Q: The target is an ArsR-family transcriptional regulator from Enterobacter, possibly just one domain: MADPSRVKMLCALMDGRAWTATELSAVADVAASTASGHLSRLLDGKLIACLSQGRHRYYCLSGHDVAELVEQLMGLSWSRMVQR

The starting binder is a nanobody, numbered sequentially along its chain: DVQLVESGGGLVQPGGSLRLSCAASGRTSSIYAIGWFRQAPGKAREFVVAIDRDGDTYDAVSLEGRFTISRDNAKNTVYLQINSLRPEDTAVYYCASNSSRRGIPFNYFRNVDYWGQGTLVTVSS

Computed backbone of the complex, before any changes:
């Protein structure tokens, strides 16, 4: 959770869409190899899942409990930012 | 509203195959996507496979392609073919549907409008 790029990727996934690695790389403004490393860590932590459709792979939050947790963390971050 | 009834679960040996069925009834014309989740004892429910209105199929990568979905529109039924069964495939398998297009079908429970009751698959020697 300390890496800003991984946080940006999680926040993007909160909109309920599934995203490609290329799209998440662009959102986090990192190279493709860096994005791949972040996605692997999120997969290993079971915060996201990978789905395939044809030759394409998409990433999404792994479940409802993870989405609620991220929403709570975003609320805390928002409150802290507004206070500052 | 949509009702989903799963069938075909049971006890199978490792390496075997099993086909599950999910019969949909009610407002079936409203279904955008229909598919399968599973929940092993003590674990979170996880996505397995789905098929959308256009016929595109979506597979969880972690399951290594051993799970195949097919659809019979005349019967409002989808099938889950499970091949090369392993003990870790032991779970309750749930049919799920959604009625609105919001990204990839069922990518994290927010898109599930209806659940079936589940059917138990047990893989053991």
């Amino acid at each position: 959770m300390a890496d800003p790029s991984r946080v940006k990727m999680l926040c993007a996934l909160m909109d309920g869409r599934a995203w490609t690695a290329t799209e998440l790389s662009a959102v986090a403004d990192v190279a493709a190899s860096t994005a791949s490393g972040h996605l692997s860590r999120l997969l290993d932590g079971k915060l996201i899942a990978c789905l395939s459709q044809g030759r394409h792979r998409y990433y999404c939050l792994s479940g409802h409990d993870v989405a609620e947790l991220v929403e709570q963390l975003m609320g805390l971050s928002w409150s802290r930012m507004v206070q500052r | 509203d949509v009702q989903l009834v799963e069938s075909g679960g049971g006890l199978v040996q490792p390496g075997g195959s099993l086909r599950l069925s999910c019969a949909a009834s009610g407002r079936t014309s409203s279904i955008y996507a229909i598919g399968w989740f599973r929940q092993a004892p003590g674990k979170a429910r996880e996505f397995v496979v789905a098929i959308d209105r256009d016929g595109d199929t979506y597979d969880a990568v972690s399951l290594e392609g051993r799970f195949t979905i097919s659809r019979d529109n005349a019967k409002n039924t989808v099938y889950l073919q499970i091949n090369s069964l392993r003990p870790e495939d032991t779970a309750v398998y749930y049919c799920a549907s959604n009625s609105s297009r919001r990204g990839i079908p069922f990518n994290y429970f927010r898109n599930v409008d209806y659940w079936g009751q589940g059917t138990l698959v047990t893989v053991s020697s």

Where is the site?

A: It spans the target's Gly16–Ala18 loop, the strands around Ala49–Gln53 and Arg57–Leu61 with their adjoining loops, and helical His64. Every structure here is modelled, so every effect on binding is a prediction.

Q: Does Y58T+F109Y raise predicted binding over the start?

A: It does. The starting nanobody cannot be placed reliably, but this design can. In CDR2, Thr58 rests on target Leu51 and hydrogen-bonds to Gln53, suiting a small side chain with both a methyl and a hydroxyl. In CDR3, Tyr109 lies against target Gly16, Gly63, His64 and Ala67. Either mutation could be responsible, and both enter the running best.

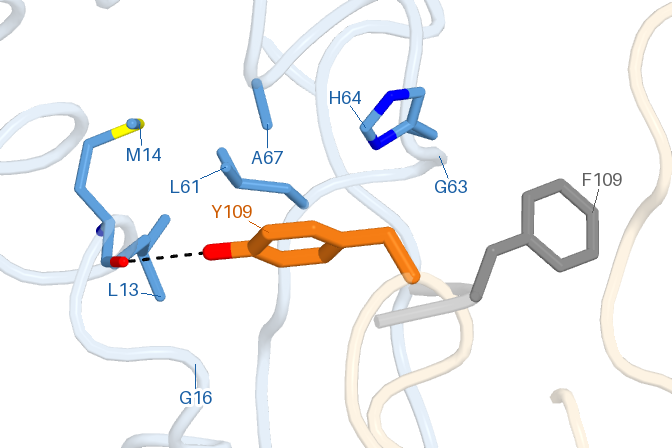
F109Y near target Gly16, Gly63, His64 and Ala67, with the old side chain gray, the new one orange and target residues blue. The close-ups each come from a single predicted structure, whose polar contacts are dashed; the description keeps to bonds found in a majority of the models.

Q: Does F106I+R110K tend to improve or spoil modelled binding?

A: It tends to spoil it. Binder Phe106 only grazes target Leu51, while Arg110 hydrogen-bonds to the target's Met14 backbone and lies along Asp15 and Gly16. With both replaced, the pose becomes uncertain, so keeping a positive charge at 110 is evidently not enough.

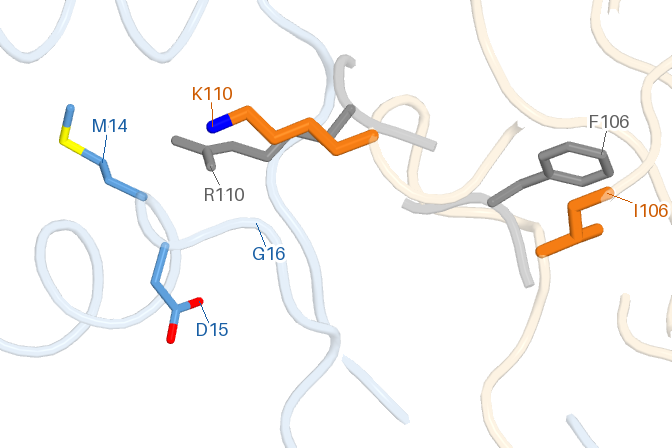
R110K and F106I, with target Met14, Asp15 and Gly16.

Q: Is F106Y+R110I likely to harm binding?

A: No, it is likely neutral. Binder Ile110 keeps Arg110's contact with target Gly16 but not its hydrogen bond, and Tyr106 makes no lasting contact. Binder Tyr109 gains target Cys60 as Tyr108 leaves Ser62 and Gly63. Arginine appears dispensable, but the running best stays.

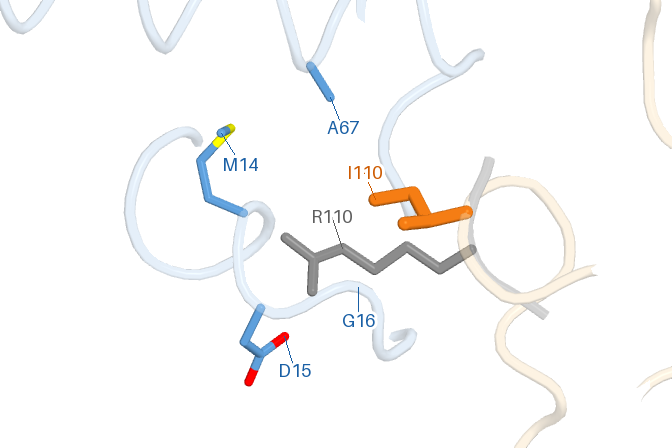
R110I beside target Met14, Asp15 and Gly16.

Q: Evaluate T58S+R110H: better binder, worse or equivalent?

A: A worse binder, by prediction, with no dependable pose. Serine lacks the methyl that may help binder Thr58 sit on target Leu51, and histidine lacks Arg110's reach toward target Met14. Their effects cannot be separated.

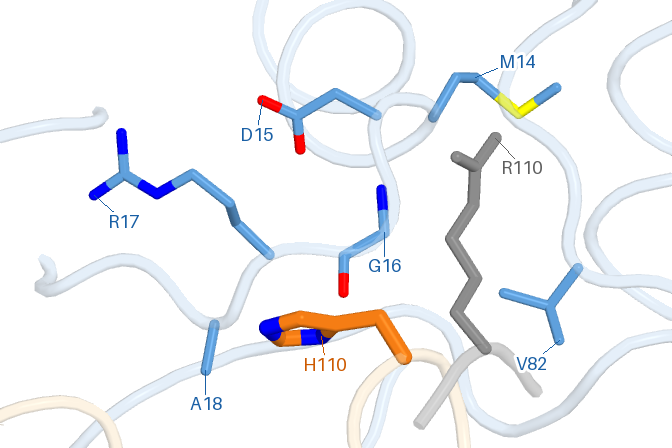
R110H near target Met14, Asp15 and Gly16.

Q: Does D52E+D59N+F106Y+R110L weaken the modelled interaction?

A: No, it is predicted to tighten, and the pose shifts. Binder Glu52, longer than aspartate, turns a glancing contact with target Gln53 into a hydrogen bond. Leu110 settles on target Gly63 and His64, away from Arg110's old partners. Asn59 retains the backbone bond to target Ser52, and Tyr106 only brushes Ala18 and Leu51.

Elsewhere, binder Pro105 gains a backbone bond with target Ala18, Asn107 meets Cys60, and Tyr109 trades His64 for Ala49, while Tyr108 leaves Ser62 and Gly63. No mutation can be singled out, and all four join the running best.

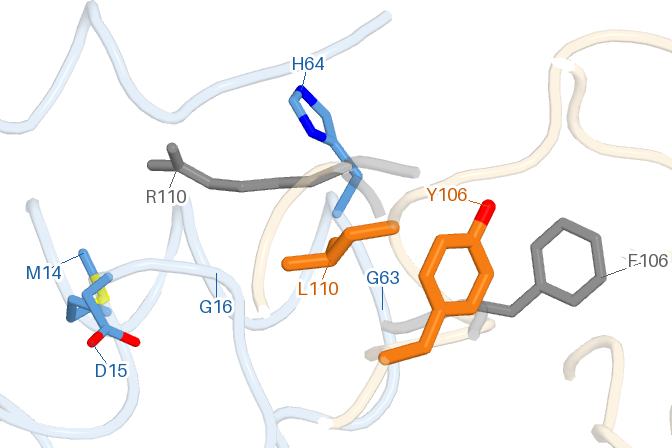
R110L and F106Y, with target Met14, Asp15, Gly16, Gly63 and His64.

Q: Would you expect I104V+Y106R+Y109D to destabilise the complex?

A: Yes, it is likely destabilised. Binder positions 104 and 106 have little contact before or after. Asp109 hydrogen-bonds to the target's His64 backbone but gives up tyrosine's packing on Ala49, Ser62 and Gly63. Binder Pro105 gains target Gln53, while Asn107 loses Arg17 and Leu110 loses Gly63. A small charged group seems a poor substitute for a broad ring.

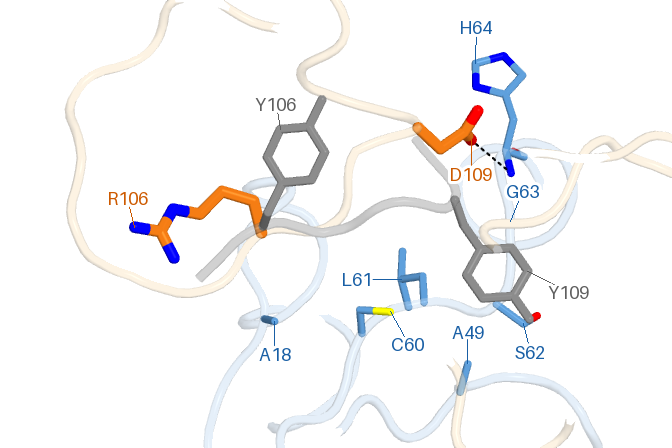
Y109D and Y106R, with target Ala18, Ala49, Ser62, Gly63 and His64.

Q: Say whether N59D+Y109H raises predicted binding.

A: It doesn't; it lowers it. Binder residue 59 keeps its backbone bond to target Ser52, although it is now charged. His109 still covers target Ser62 and Gly63 but misses Ala49. The smaller ring may be the cost, though the charge could contribute.

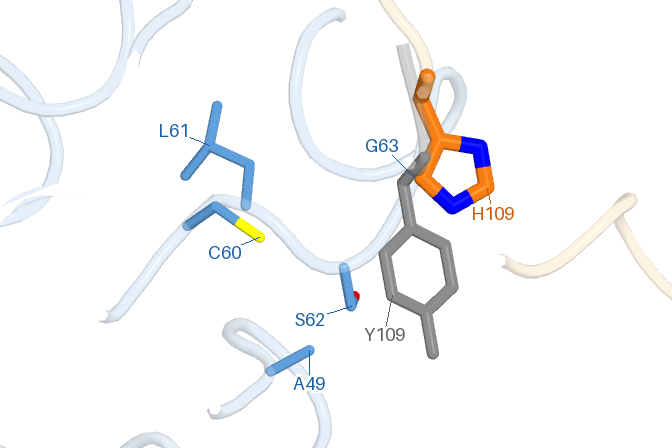
Y109H beside target Ala49, Ser62 and Gly63.

Q: Is T57N+Y109E predicted to improve or spoil binding?

A: To spoil it badly, leaving no reliable pose. Binder Thr57 only skims target Ser52, Gln53 and Gly54, so the likelier cause is glutamate replacing the Tyr109 ring on the uncharged patch of target Ala49, Ser62 and Gly63.

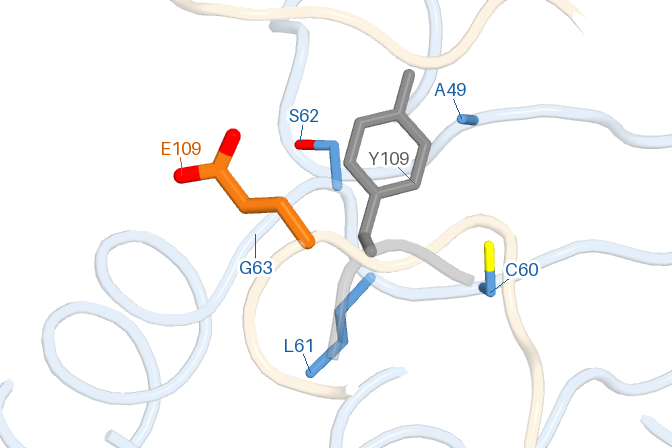
Y109E laid onto the earlier design's pose, with target Ala49, Ser62 and Gly63.

Q: Is T58Y+P105I likely to be harmful to binding?

A: Yes, likely harmful. Binder Tyr58 leans on target Gln53 without threonine's hydrogen bond or Leu51 contact. Ile105 merely grazes target Leu51, whereas proline bonds to the Ala18 backbone and packs on Ala18 and the target's own Tyr58. Binder Tyr106 gains target Arg17, but Glu52 loses its Gln53 bond and Asn107 leaves Arg17 and Cys60. Proline's rigidity may help shape CDR3.

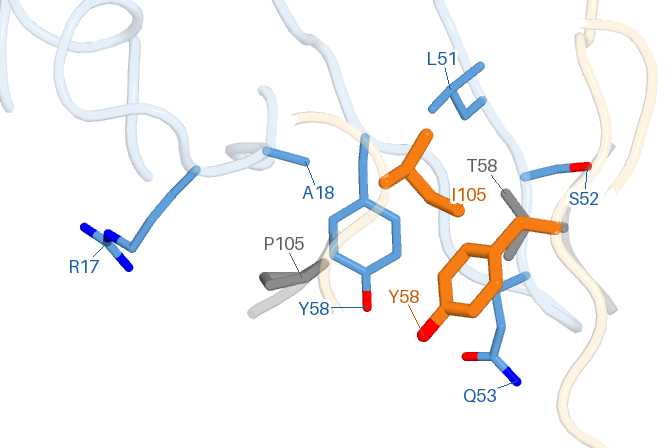
T58Y and P105I, with target Ala18, Leu51, Gln53 and Tyr58.

Q: Is R102K+P105L+Y109K a better, worse or equivalent binder?

A: It is predicted to be worse, with a shifted pose. Binder residue 102 makes no steady contact either way, Leu105 loses proline's contacts, and Lys109 rests only on target His64. Binder Tyr106 gains target Arg17 and backbone bonds to Gly16 and Ala18, but Asn107 leaves Arg17 and Cys60, and Leu110 leaves Gly63. The new bonds apparently do not repay the lost packing.

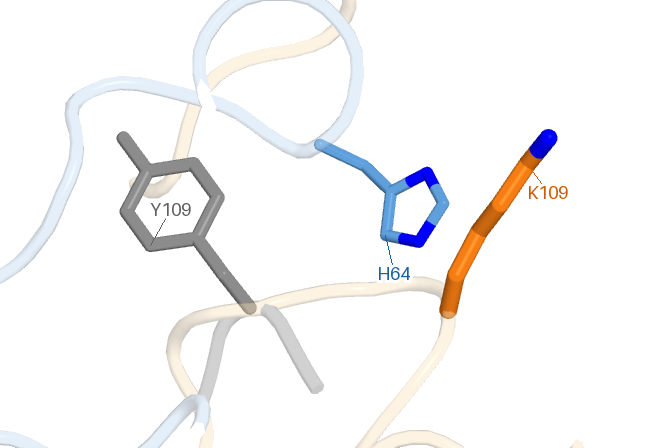
Y109K beside target His64, with the old binder laid onto the new pose.

Q: Does D56L+G103Y+Y108L+L110H weaken the interaction?

A: Yes, it is expected to weaken it. Binder Leu56 sits more fully on target Gln53, while Tyr103 and Leu108 lose their predecessors' faint contacts. His110 exchanges target His64 for Leu61 and Ser62, and it and Tyr109 gain backbone bonds there. However, binder Pro105 loses its bond to target Ala18, and Asn107 leaves Arg17 and Cys60. Replacing flexible Gly103 may distort the loop.

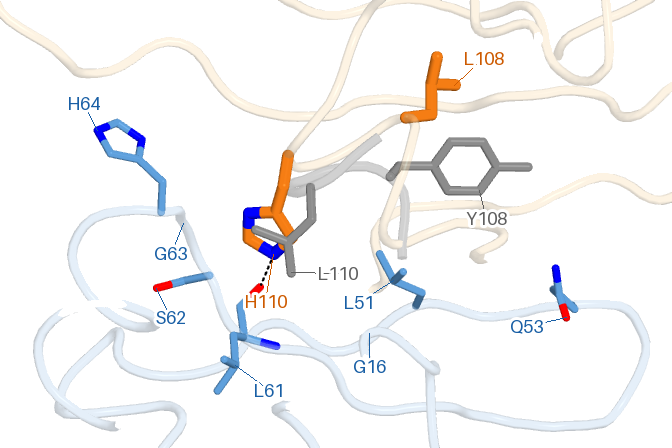
L110H and Y108L, with target Leu51, Leu61, Ser62, Gly63 and His64.

Q: Would T58S+Y109I destabilise the complex?

A: Yes, it likely would. Binder Ser58 preserves the hydrogen bond to target Gln53 but loses Leu51, consistent with the missing methyl. Ile109 touches target Cys60 and Ser62 but not Ala49 or Gly63, so a branched hydrophobe may not stand in for a flat ring. Binder Asn107 and Leu110 gain target Gly16 and Leu61 respectively, while Pro105 loses its Ala18 bond.

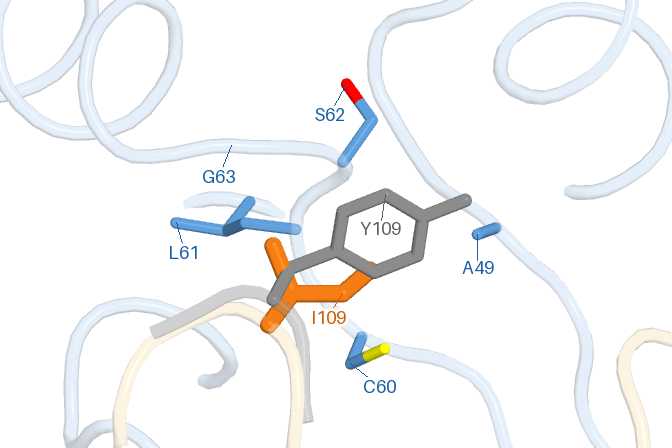
Y109I near target Ala49, Cys60, Ser62 and Gly63.

Q: Does T57S+G103N+N107H+N111D raise predicted binding?

A: No, it lowers it. Binder His107 bonds to the target's Gly16 backbone and keeps Arg17 but abandons Cys60. Ser57 remains peripheral, and Asn103 and Asp111 lose slight contacts. Binder Pro105 also loses its Ala18 bond and the target's Tyr58, and Tyr109 loses Ala49, suggesting that CDR3 sits less well overall.

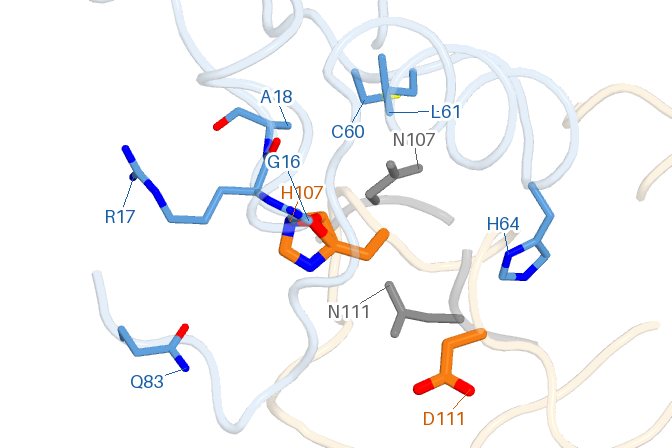
N107H and N111D, with target Gly16, Arg17 and Cys60.

Q: Does I34M+D56N+N98I tend to improve or spoil modelled binding?

A: It tends to improve it. Neutral Asn56 on the binder packs against target Gln53, which aspartate only brushes. Residues 34 in CDR1 and 98 in CDR3 have no steady target contact before or after, so the contacts cannot explain any part they play. All three are carried into the running best.

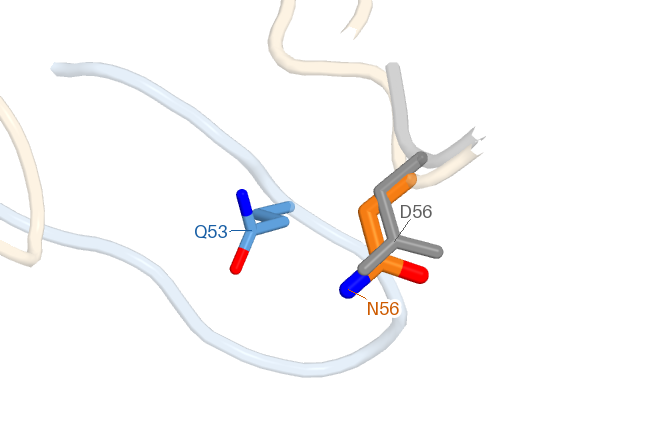
D56N beside target Gln53.

Q: Is N107S+Y109T likely to harm binding?

A: Yes, likely very harmful. In the running best, binder Asn107 lies on target Arg17 and Cys60 and hydrogen-bonds to the Leu61 backbone. Ser107 keeps Arg17 but swaps the others for Gly16. Thr109 bonds to target Leu61, yet retains only Ser62 from tyrosine's spread over Ala49, Cys60, Ser62 and Gly63. Both replacements seem too small to cover this surface.

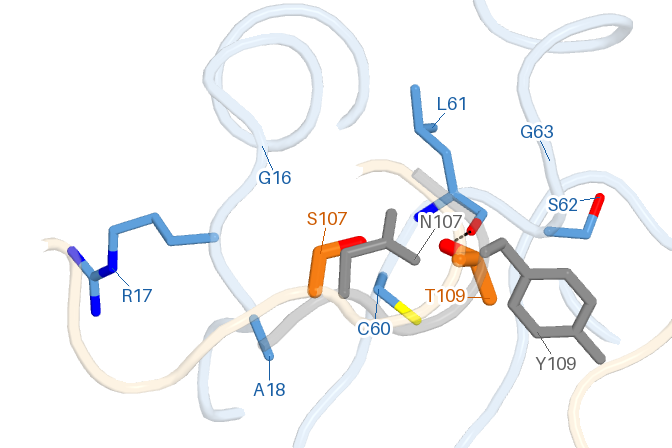
Y109T and N107S, with target Gly16, Arg17, Cys60, Leu61 and Ser62.

Q: Evaluate E52R+N107Q: better, worse or equivalent?

A: Far worse, by prediction. Binder Arg52 hardly meets target Gln53, losing glutamate's hydrogen bond. Gln107 still touches target Cys60 and adds Gly16, but bonds to the Leu13 and Arg17 backbones instead of Leu61, and binder Leu110 slips off Gly63. Both the charge reversal and the longer amide could contribute.

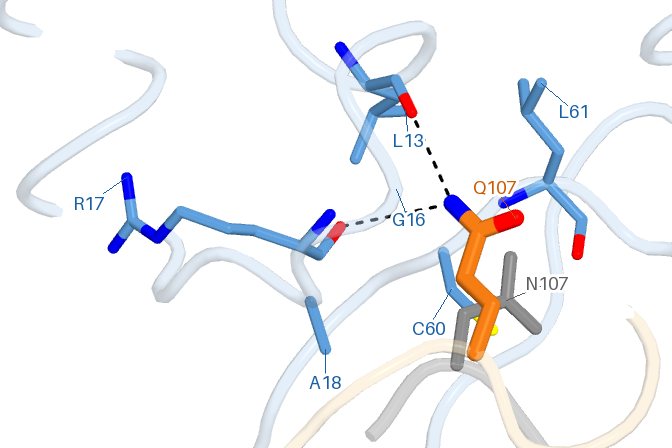
N107Q with target Leu13, Gly16, Arg17, Cys60 and Leu61.

Q: Does T58Y+N59D+Y109H weaken the modelled interaction?

A: Yes, it is predicted to weaken it greatly. Binder Tyr58 packs on target Gln53 and Tyr58 but forfeits Leu51 and the Gln53 hydrogen bond, and Glu52 loses its bond too. His109 retains only target Ser62. Asp59 adds a bond to target Ser52, Asn107 gains one to Gly16 and Tyr108 meets Leu51, apparently without compensating. N59D+Y109H already fares worse in an earlier design, and the bulk at 58 may deepen the loss.

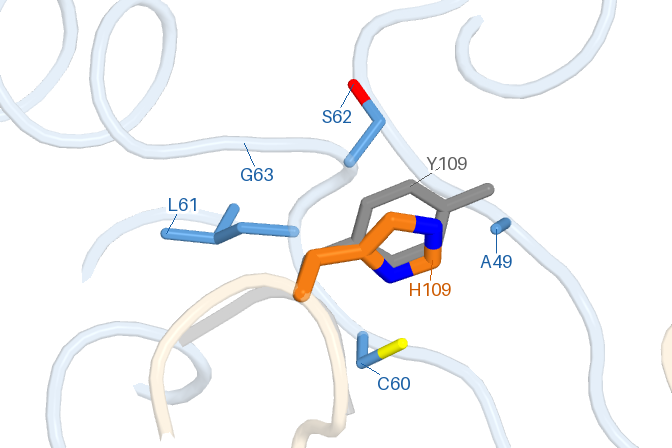
Y109H with target Ala49, Cys60, Ser62 and Gly63.

Q: Which design is best overall?

A: The one combining Y58T+F109Y, D52E+D59N+F106Y+R110L and I34M+D56N+N98I. It is predicted to bind far better than the start, with a confidently modelled interface.

Its sequence is: DVQLVESGGGLVQPGGSLRLSCAASGRTSSIYAMGWFRQAPGKAREFVVAIERDGNTTNAVSLEGRFTISRDNAKNTVYLQINSLRPEDTAVYYCASISSRRGIPYNYYLNVDYWGQGTLVTVSS

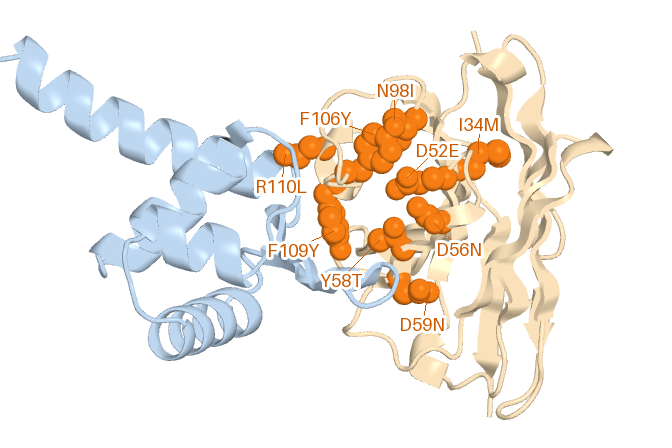
The whole final complex, with the target pale blue, the binder pale orange and side chains that differ from the start as orange spheres.

Q: What does this target want from a binder?

A: Along the target's Cys50–Gln53 strand, the predictions favor backbone pairing, from binder Val61 to Cys50 and Asn59 to Ser52, with framework Phe47 and Val61 covering Leu51. Target Gln53 suits polar partners: Glu52, Asn56 and compact Thr58, which also reaches Leu51.

In CDR3, they favor rigid Pro105 by target Ala18 and Tyr58, and the short amide of Asn107 across Arg17, Cys60 and Leu61. Position 109 suits tyrosine's broad ring over target Ala49, Cys60, Ser62 and Gly63, and 110 suits leucine on Gly63 and His64. Binder Asn111 adds a bond to the target's Gly16 backbone.

They disfavor charged or smaller residues at binder position 109, serine or tyrosine at 58, arginine at 52, histidine at 110, and replacing Gly103, Pro105 or Asn107. Extra hydrogen bonds often fail to offset lost packing. Because every design changes several residues together, each single-position preference remains an inference.